Q: A tryptophan on a strand of the ribosomal silencing factor RsfS, from Planctomycetota, lies against the loops of a nanobody. What does the surface around it want from a binder?

The target is: MTSALRHAVLAAKACDEFRGKDVTIMDLTGITAIFDYFVIATASSGRQMHALAEEVDRVLSEQGSRRMSVEGYNSGNWILQDFGDIVLHVFNEEARNMYDLEHLWGDAKRIDWKPLAAELDSAATV

The starting nanobody is: QVQLVESGGGLVQAGGSLRLSCAASGSLTNIPMMGWYRQAPGKQRELVAAIILDRLTGYADSVKGRFTLSRDNAKNTVYLQMNSLKPEDTAVYYCNVASEDDYWGQGTQVTVSS

Structure prediction before any mutation:
């Protein structure tokens, strides 16, 4: 598992654990060299959006992945956190449908991240 | 406060080209997304092309290979080069900037005659 994929899976796991909905990893490695993965989650409130963003930052910081920028932190509709290799997108439901990133990069494969998260948990205990 | 000014629309024959531009006025820093939507009569507004974090472009399948989005950061301007135009591309094209708030232009009409 590459470090970029590990970061994406940990970010997705963090979003899911903090009750984010429709948590998705888009694989951009076949499309561009600029970013490896988008991690996308839906939150139901600005408070939950902040919680998802902060938890992902905390988890990735422990992996040595530095947050390079944050956009839209106080918008209430879309927080974007750039970690260089991956980008976290936290949307409310309306914004997720309107900006429609999943269809704009529809050629990107989705990663089945839950089995990979379980593998990471098992490796950490060994 | 941001204002968006679109230009470049018009009437063109099928197979022709147009170049749309969208100039953003005002102070824009750390813009997560700039792009173009379109709305044909009787249809919902749809995303056509966008640039994320000033580095990654994406296109709707219906325009991929025909439309090219570019950005001039010094001018805060986004361009949409539309080639091989089809009657189905006829719509009002809207510029959008996603930041703390959503900003939209007034739209520019593109009409492609057969």

A: That is Trp78, which binder Met33 and Ala98 touch along with target Tyr99. Numbering runs sequentially along each chain and follows no antibody scheme. Every structure and binding effect here is computed, not measured.

Q: What does the first step, N30G/M34I in CDR1, do?

A: It is level by the score, so the start remains the running best. Glycine gives up most of Asn30's contact with target Glu71, and binder position 34 has no lasting target contact either way.

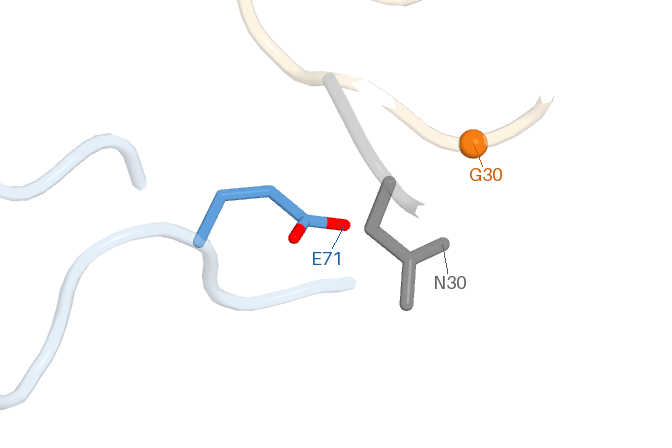
N30G beside target Glu71, with old side chains gray, new ones orange and target residues blue. Throughout, dashed lines are the polar contacts of just the one model drawn; some don't hold up in repeat predictions, and the text doesn't count them.

Q: And I31F, in the same loop?

A: It outperforms in silico and becomes the running best. Ile31 grazes target Glu71, while phenylalanine has no stable partner, so direct contacts don't explain the gain.

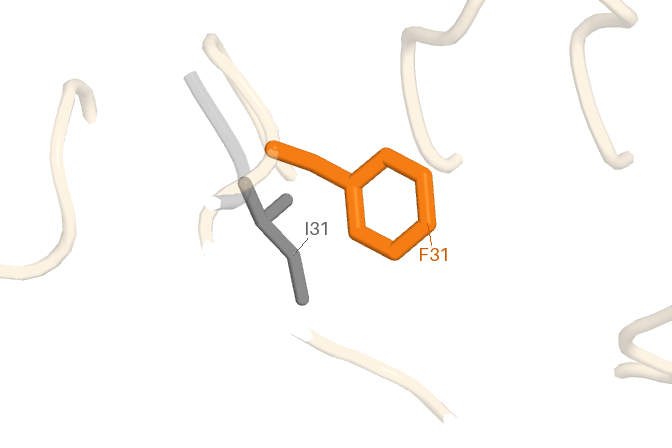
I31F, with no target residue near enough to draw.

Q: What about adding N30G alone?

A: That is inferior by the score and is dropped. Both residues only brush target Glu71, but binder Tyr37 and Trp104 lose their packing against target Met98, and binder Thr57 loses a backbone hydrogen bond to target Trp105. The cost may be indirect.

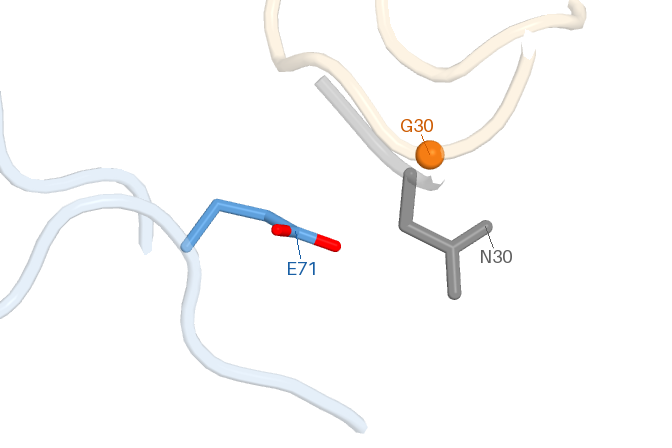
N30G and target Glu71.

Q: How does N30G/P32K/M34T fare?

A: It is predicted to bind more tightly, and all three mutations carry forward. Lys32 keeps proline's contacts with target Glu71, Trp78 and Leu80, adding Gly72 and a hydrogen bond to Trp78's backbone. Binder Glu100 gains bonds to the backbone of target Gly72 and Ser75. With Gly30 and Thr34 hardly involved, lysine's reach is a plausible cause, though this step doesn't isolate it.

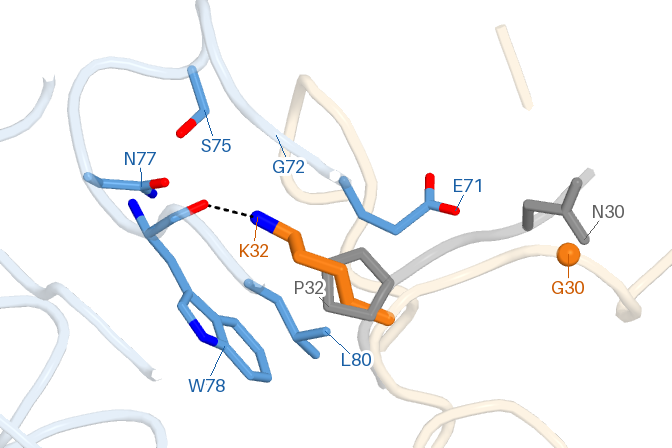
P32K and N30G with target Glu71, Gly72, Trp78 and Leu80.

Q: What comes of L28I/F31V?

A: The pair is superior by the score and becomes the running best. Neither position holds a steady contact before or after, so the interface offers no explanation. An effect on CDR1's shape is possible.

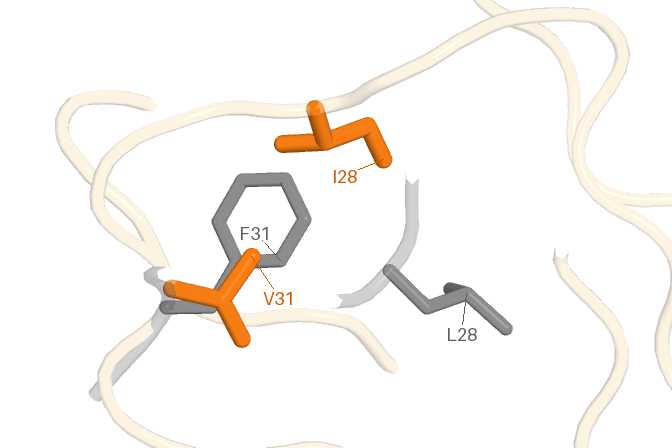
L28I/F31V, with the old binder laid onto the new pose and no target residue close enough to draw.

Q: What about reversing a CDR2 charge with R55D?

A: Predicted binding is about the same, and the running best stands. Aspartate stays against target Ile34 but loses arginine's contact with Phe35 and salt bridge to Asp82, which suggests that bridge is dispensable.

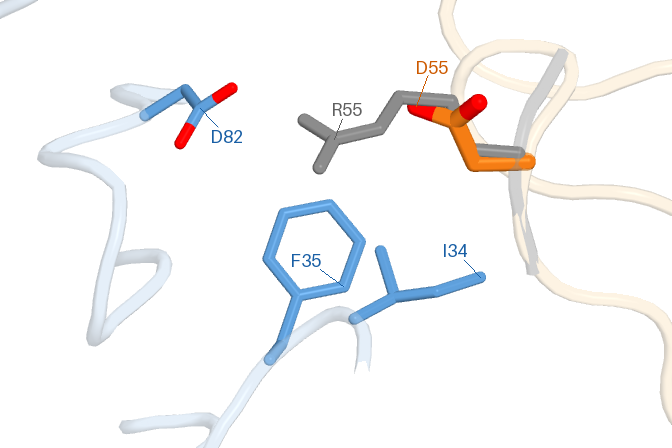
R55D with target Ile34, Phe35 and Asp82.

Q: And A98V in CDR3?

A: It ties in silico and isn't kept. Valine meets target Trp78 and Tyr99 just as alanine does, so a little more nonpolar bulk seems tolerated.

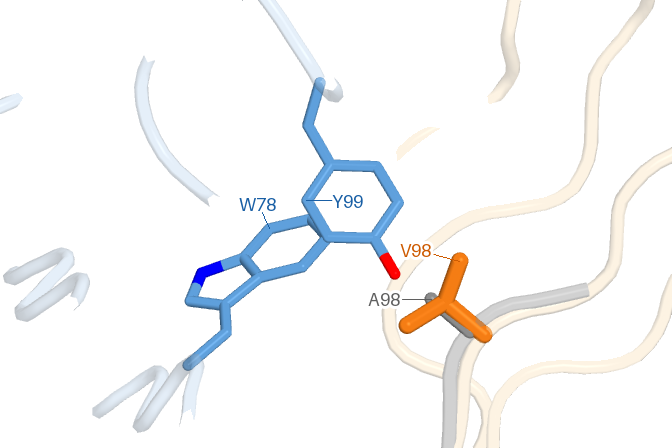
A98V with target Trp78 and Tyr99.

Q: How does L56W do?

A: It underperforms in silico. Leucine nestles among target Thr32, Phe35, Phe38 and Trp105, whereas tryptophan retains only Trp105. Its broad ring probably fits this largely aromatic patch poorly.

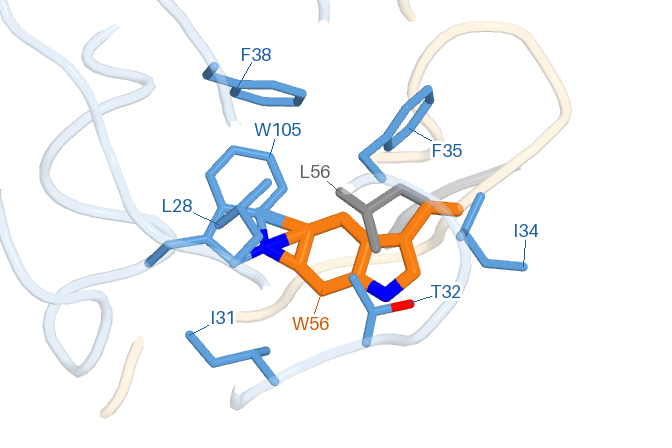
L56W with target Thr32, Phe35, Phe38 and Trp105.

Q: What happens with G58L/N96D/D102A?

A: The variant is predicted to bind more weakly. Leu58 gains contact with target Leu104 and Trp105, but Ala102 cannot make aspartate's hydrogen bonds to target Asn77 and Tyr99, and binder Tyr37 leaves target Met98. Binder position 96 stays marginal. No single mutation can be blamed.

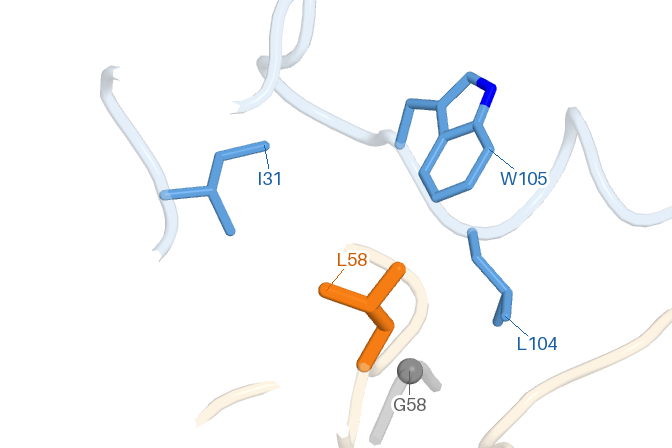
G58L with target Ile31, Leu104 and Trp105.

Q: And Y59L/E100Y?

A: By the score, it is inferior. Glu100 hydrogen-bonds to the target backbone from Gly72 through Ser75, while tyrosine merely skims that loop. A carboxylate suits backbone amides, so this looks like the costlier mutation, given that position 59 only grazes target Leu104 either way.

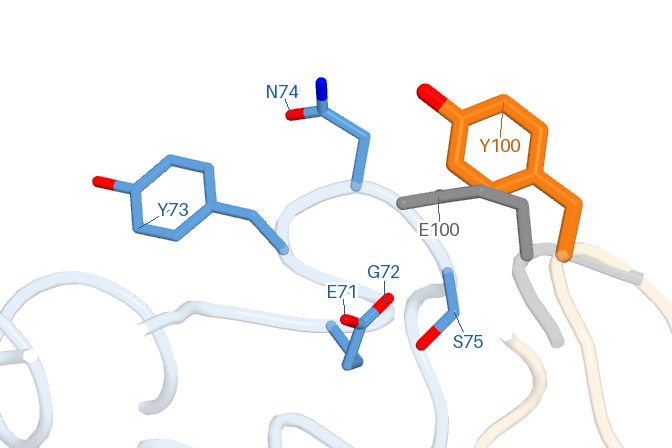
E100Y beside target Glu71 through Ser75.

Q: What does K32Q/A50E do?

A: It underperforms in silico by a wide margin. No reliable pose emerges, so the new contacts are unknown. Ala50 lies near target Leu104, where a charge might be unwelcome, but losing Lys32's contacts could also matter.

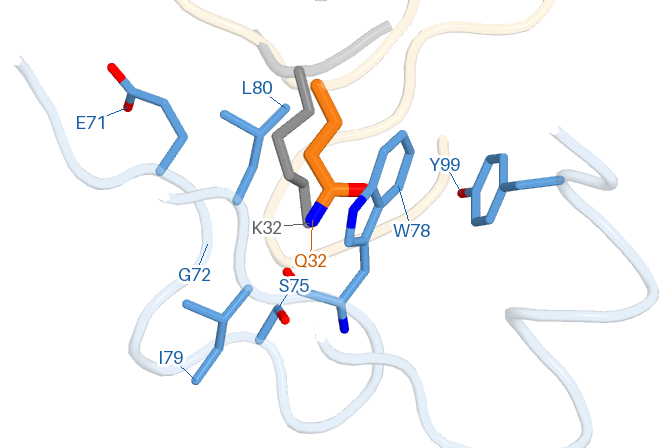
K32Q laid onto the earlier design's pose, with target Glu71, Gly72, Trp78 and Leu80.

Q: How about G58P?

A: Weaker binding is predicted. Proline presses against target Leu104 and Trp105, which glycine scarcely reaches, yet binder Ile52 loses target Trp105 and binder Tyr37 trades target Met98 for Tyr99. Leucine here accompanies the same Tyr37 shift, so filling this space may displace the binder.

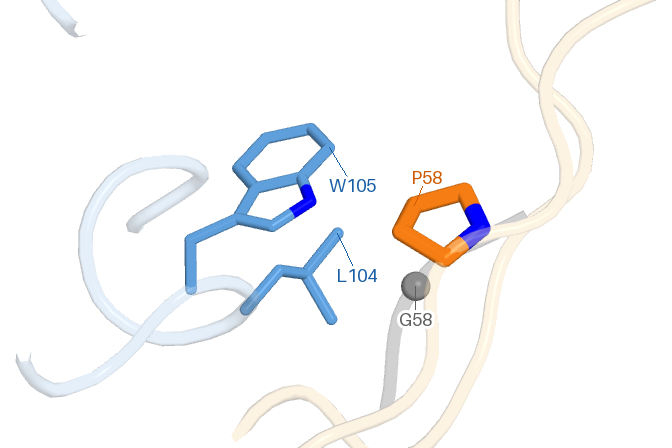
G58P with target Leu104 and Trp105.

Q: And L56S?

A: Serine is inferior by the score. It touches target Ile34, Phe35 and Trp105 but loses leucine's hold on Thr32 and Phe38. Together with the tryptophan result, this suggests the patch prefers a medium-sized hydrophobic side chain.

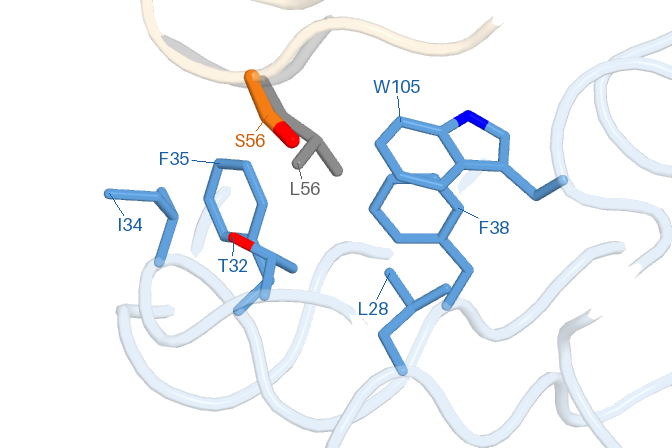
L56S with target Thr32, Ile34, Phe35, Phe38 and Trp105.

Q: Where does Y59N/E100P land?

A: It underperforms the running best in silico. Position 59 stays at the edge of target Leu104, while proline loses glutamate's hydrogen bonds to the target loop. That again implicates Glu100, although neither step changes it alone.

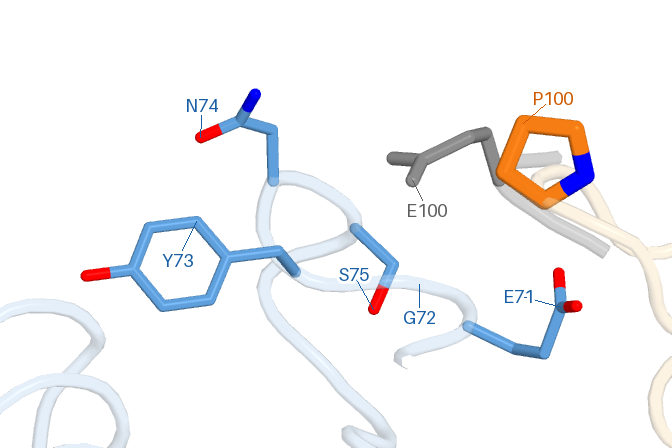
E100P beside target Glu71 through Ser75.

Q: What about K32R?

A: The score is essentially unchanged, so lysine stays. Arginine keeps its contacts and adds hydrogen bonds to target Ser75 and Asn77, but binder Glu100 loses target Asn74. The gain and loss may cancel.

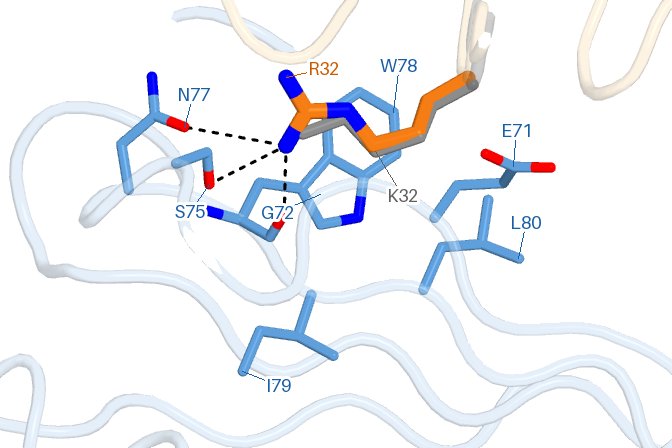
K32R with target Glu71, Ser75, Asn77 and Trp78.

Q: How does G30R/L53I/G58Y turn out?

A: It is predicted to bind far more weakly. Each mutation adds contacts: Arg30 a salt bridge to target Glu71, Ile53 contact with target Phe35, and Tyr58 a hydrogen bond to target Leu104's backbone. However, binder Tyr37 loses target Met98, and binder Lys64 its salt bridge to target Asp107. Crowding at 58 would fit the earlier steps, but isn't isolated here.

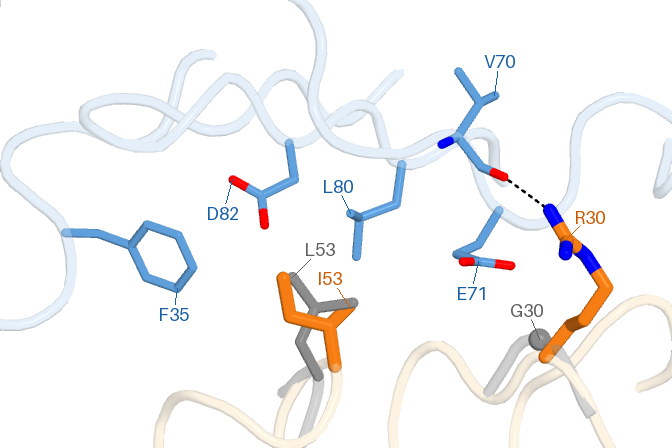
L53I and G30R with target Phe35, Val70, Glu71, Leu80 and Asp82.

Q: And L53H?

A: It performs comparably in silico and isn't adopted. Histidine keeps leucine's contacts with target Leu80 and Asp82, reaches Phe35, and hydrogen-bonds to Ser69, Glu71 and Asp82. Those bonds may only repay the cost of taking polar groups out of water.

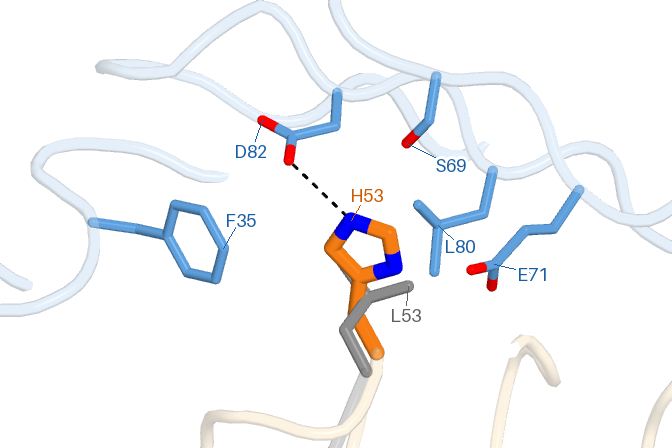
L53H with target Phe35, Ser69, Glu71, Leu80 and Asp82.

Q: Back in CDR3, how does A98Q fare?

A: It is inferior by the score and is set aside. Glutamine keeps alanine's contacts with target Trp78 and Tyr99 and adds hydrogen bonds to Asn77 and Tyr99, but binder Asp102 loses its own bond to target Asn77. Valine loses that bond too without a penalty, so the likelier cost is fitting a longer, polar side chain against two aromatic rings.

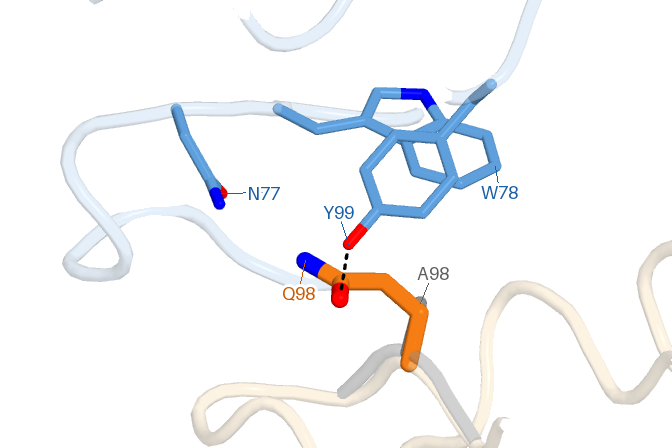
A98Q with target Asn77, Trp78 and Tyr99.

Q: What does K32M/D102L give?

A: Predicted binding hardly moves, and the running best holds. Methionine covers the same target residues as lysine without the bond to Trp78, while Leu102 swaps hydrogen bonds to target Asn77 and Tyr99 for contact with Met98. Neither charge appears essential, though the mutations could offset each other.

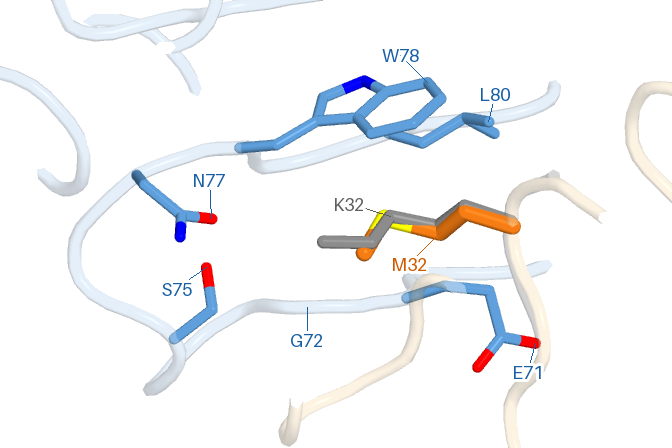
K32M with target Glu71, Gly72, Trp78 and Leu80.

Q: Which design is best overall?

A: The one carrying L28I/N30G/I31V/P32K/M34T, all in CDR1. It is far superior to the start by the score, and its interface is modelled with confidence.

Its sequence is: QVQLVESGGGLVQAGGSLRLSCAASGSITGVKMTGWYRQAPGKQRELVAAIILDRLTGYADSVKGRFTLSRDNAKNTVYLQMNSLKPEDTAVYYCNVASEDDYWGQGTQVTVSS

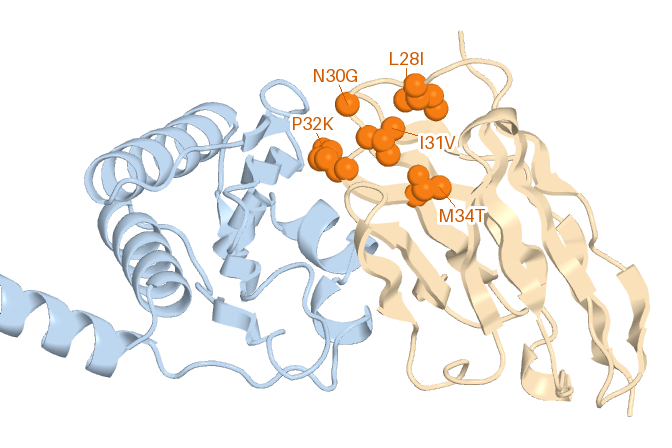
The final complex, with the target pale blue, the binder pale orange and side chains that differ from the start as orange spheres.

Q: So what does this target want from a binder?

A: The predictions favor a long side chain at binder position 32, such as lysine, arginine or possibly methionine, lying across target Glu71, Gly72, Trp78 and Leu80. They favor Leu56 in the aromatic patch, a small nonpolar residue at 98 against target Trp78 and Tyr99, and probably Glu100 facing the backbone of the target's Gly72 to Ser75 loop. Binder positions 53 and 55 look more forgiving.

They disfavor a much larger or a small polar residue at 56, glutamine at 98, the K32Q/A50E pair and, apparently, replacing Gly58. Extra contacts tend not to help when they displace existing ones, such as binder Tyr37 against target Met98.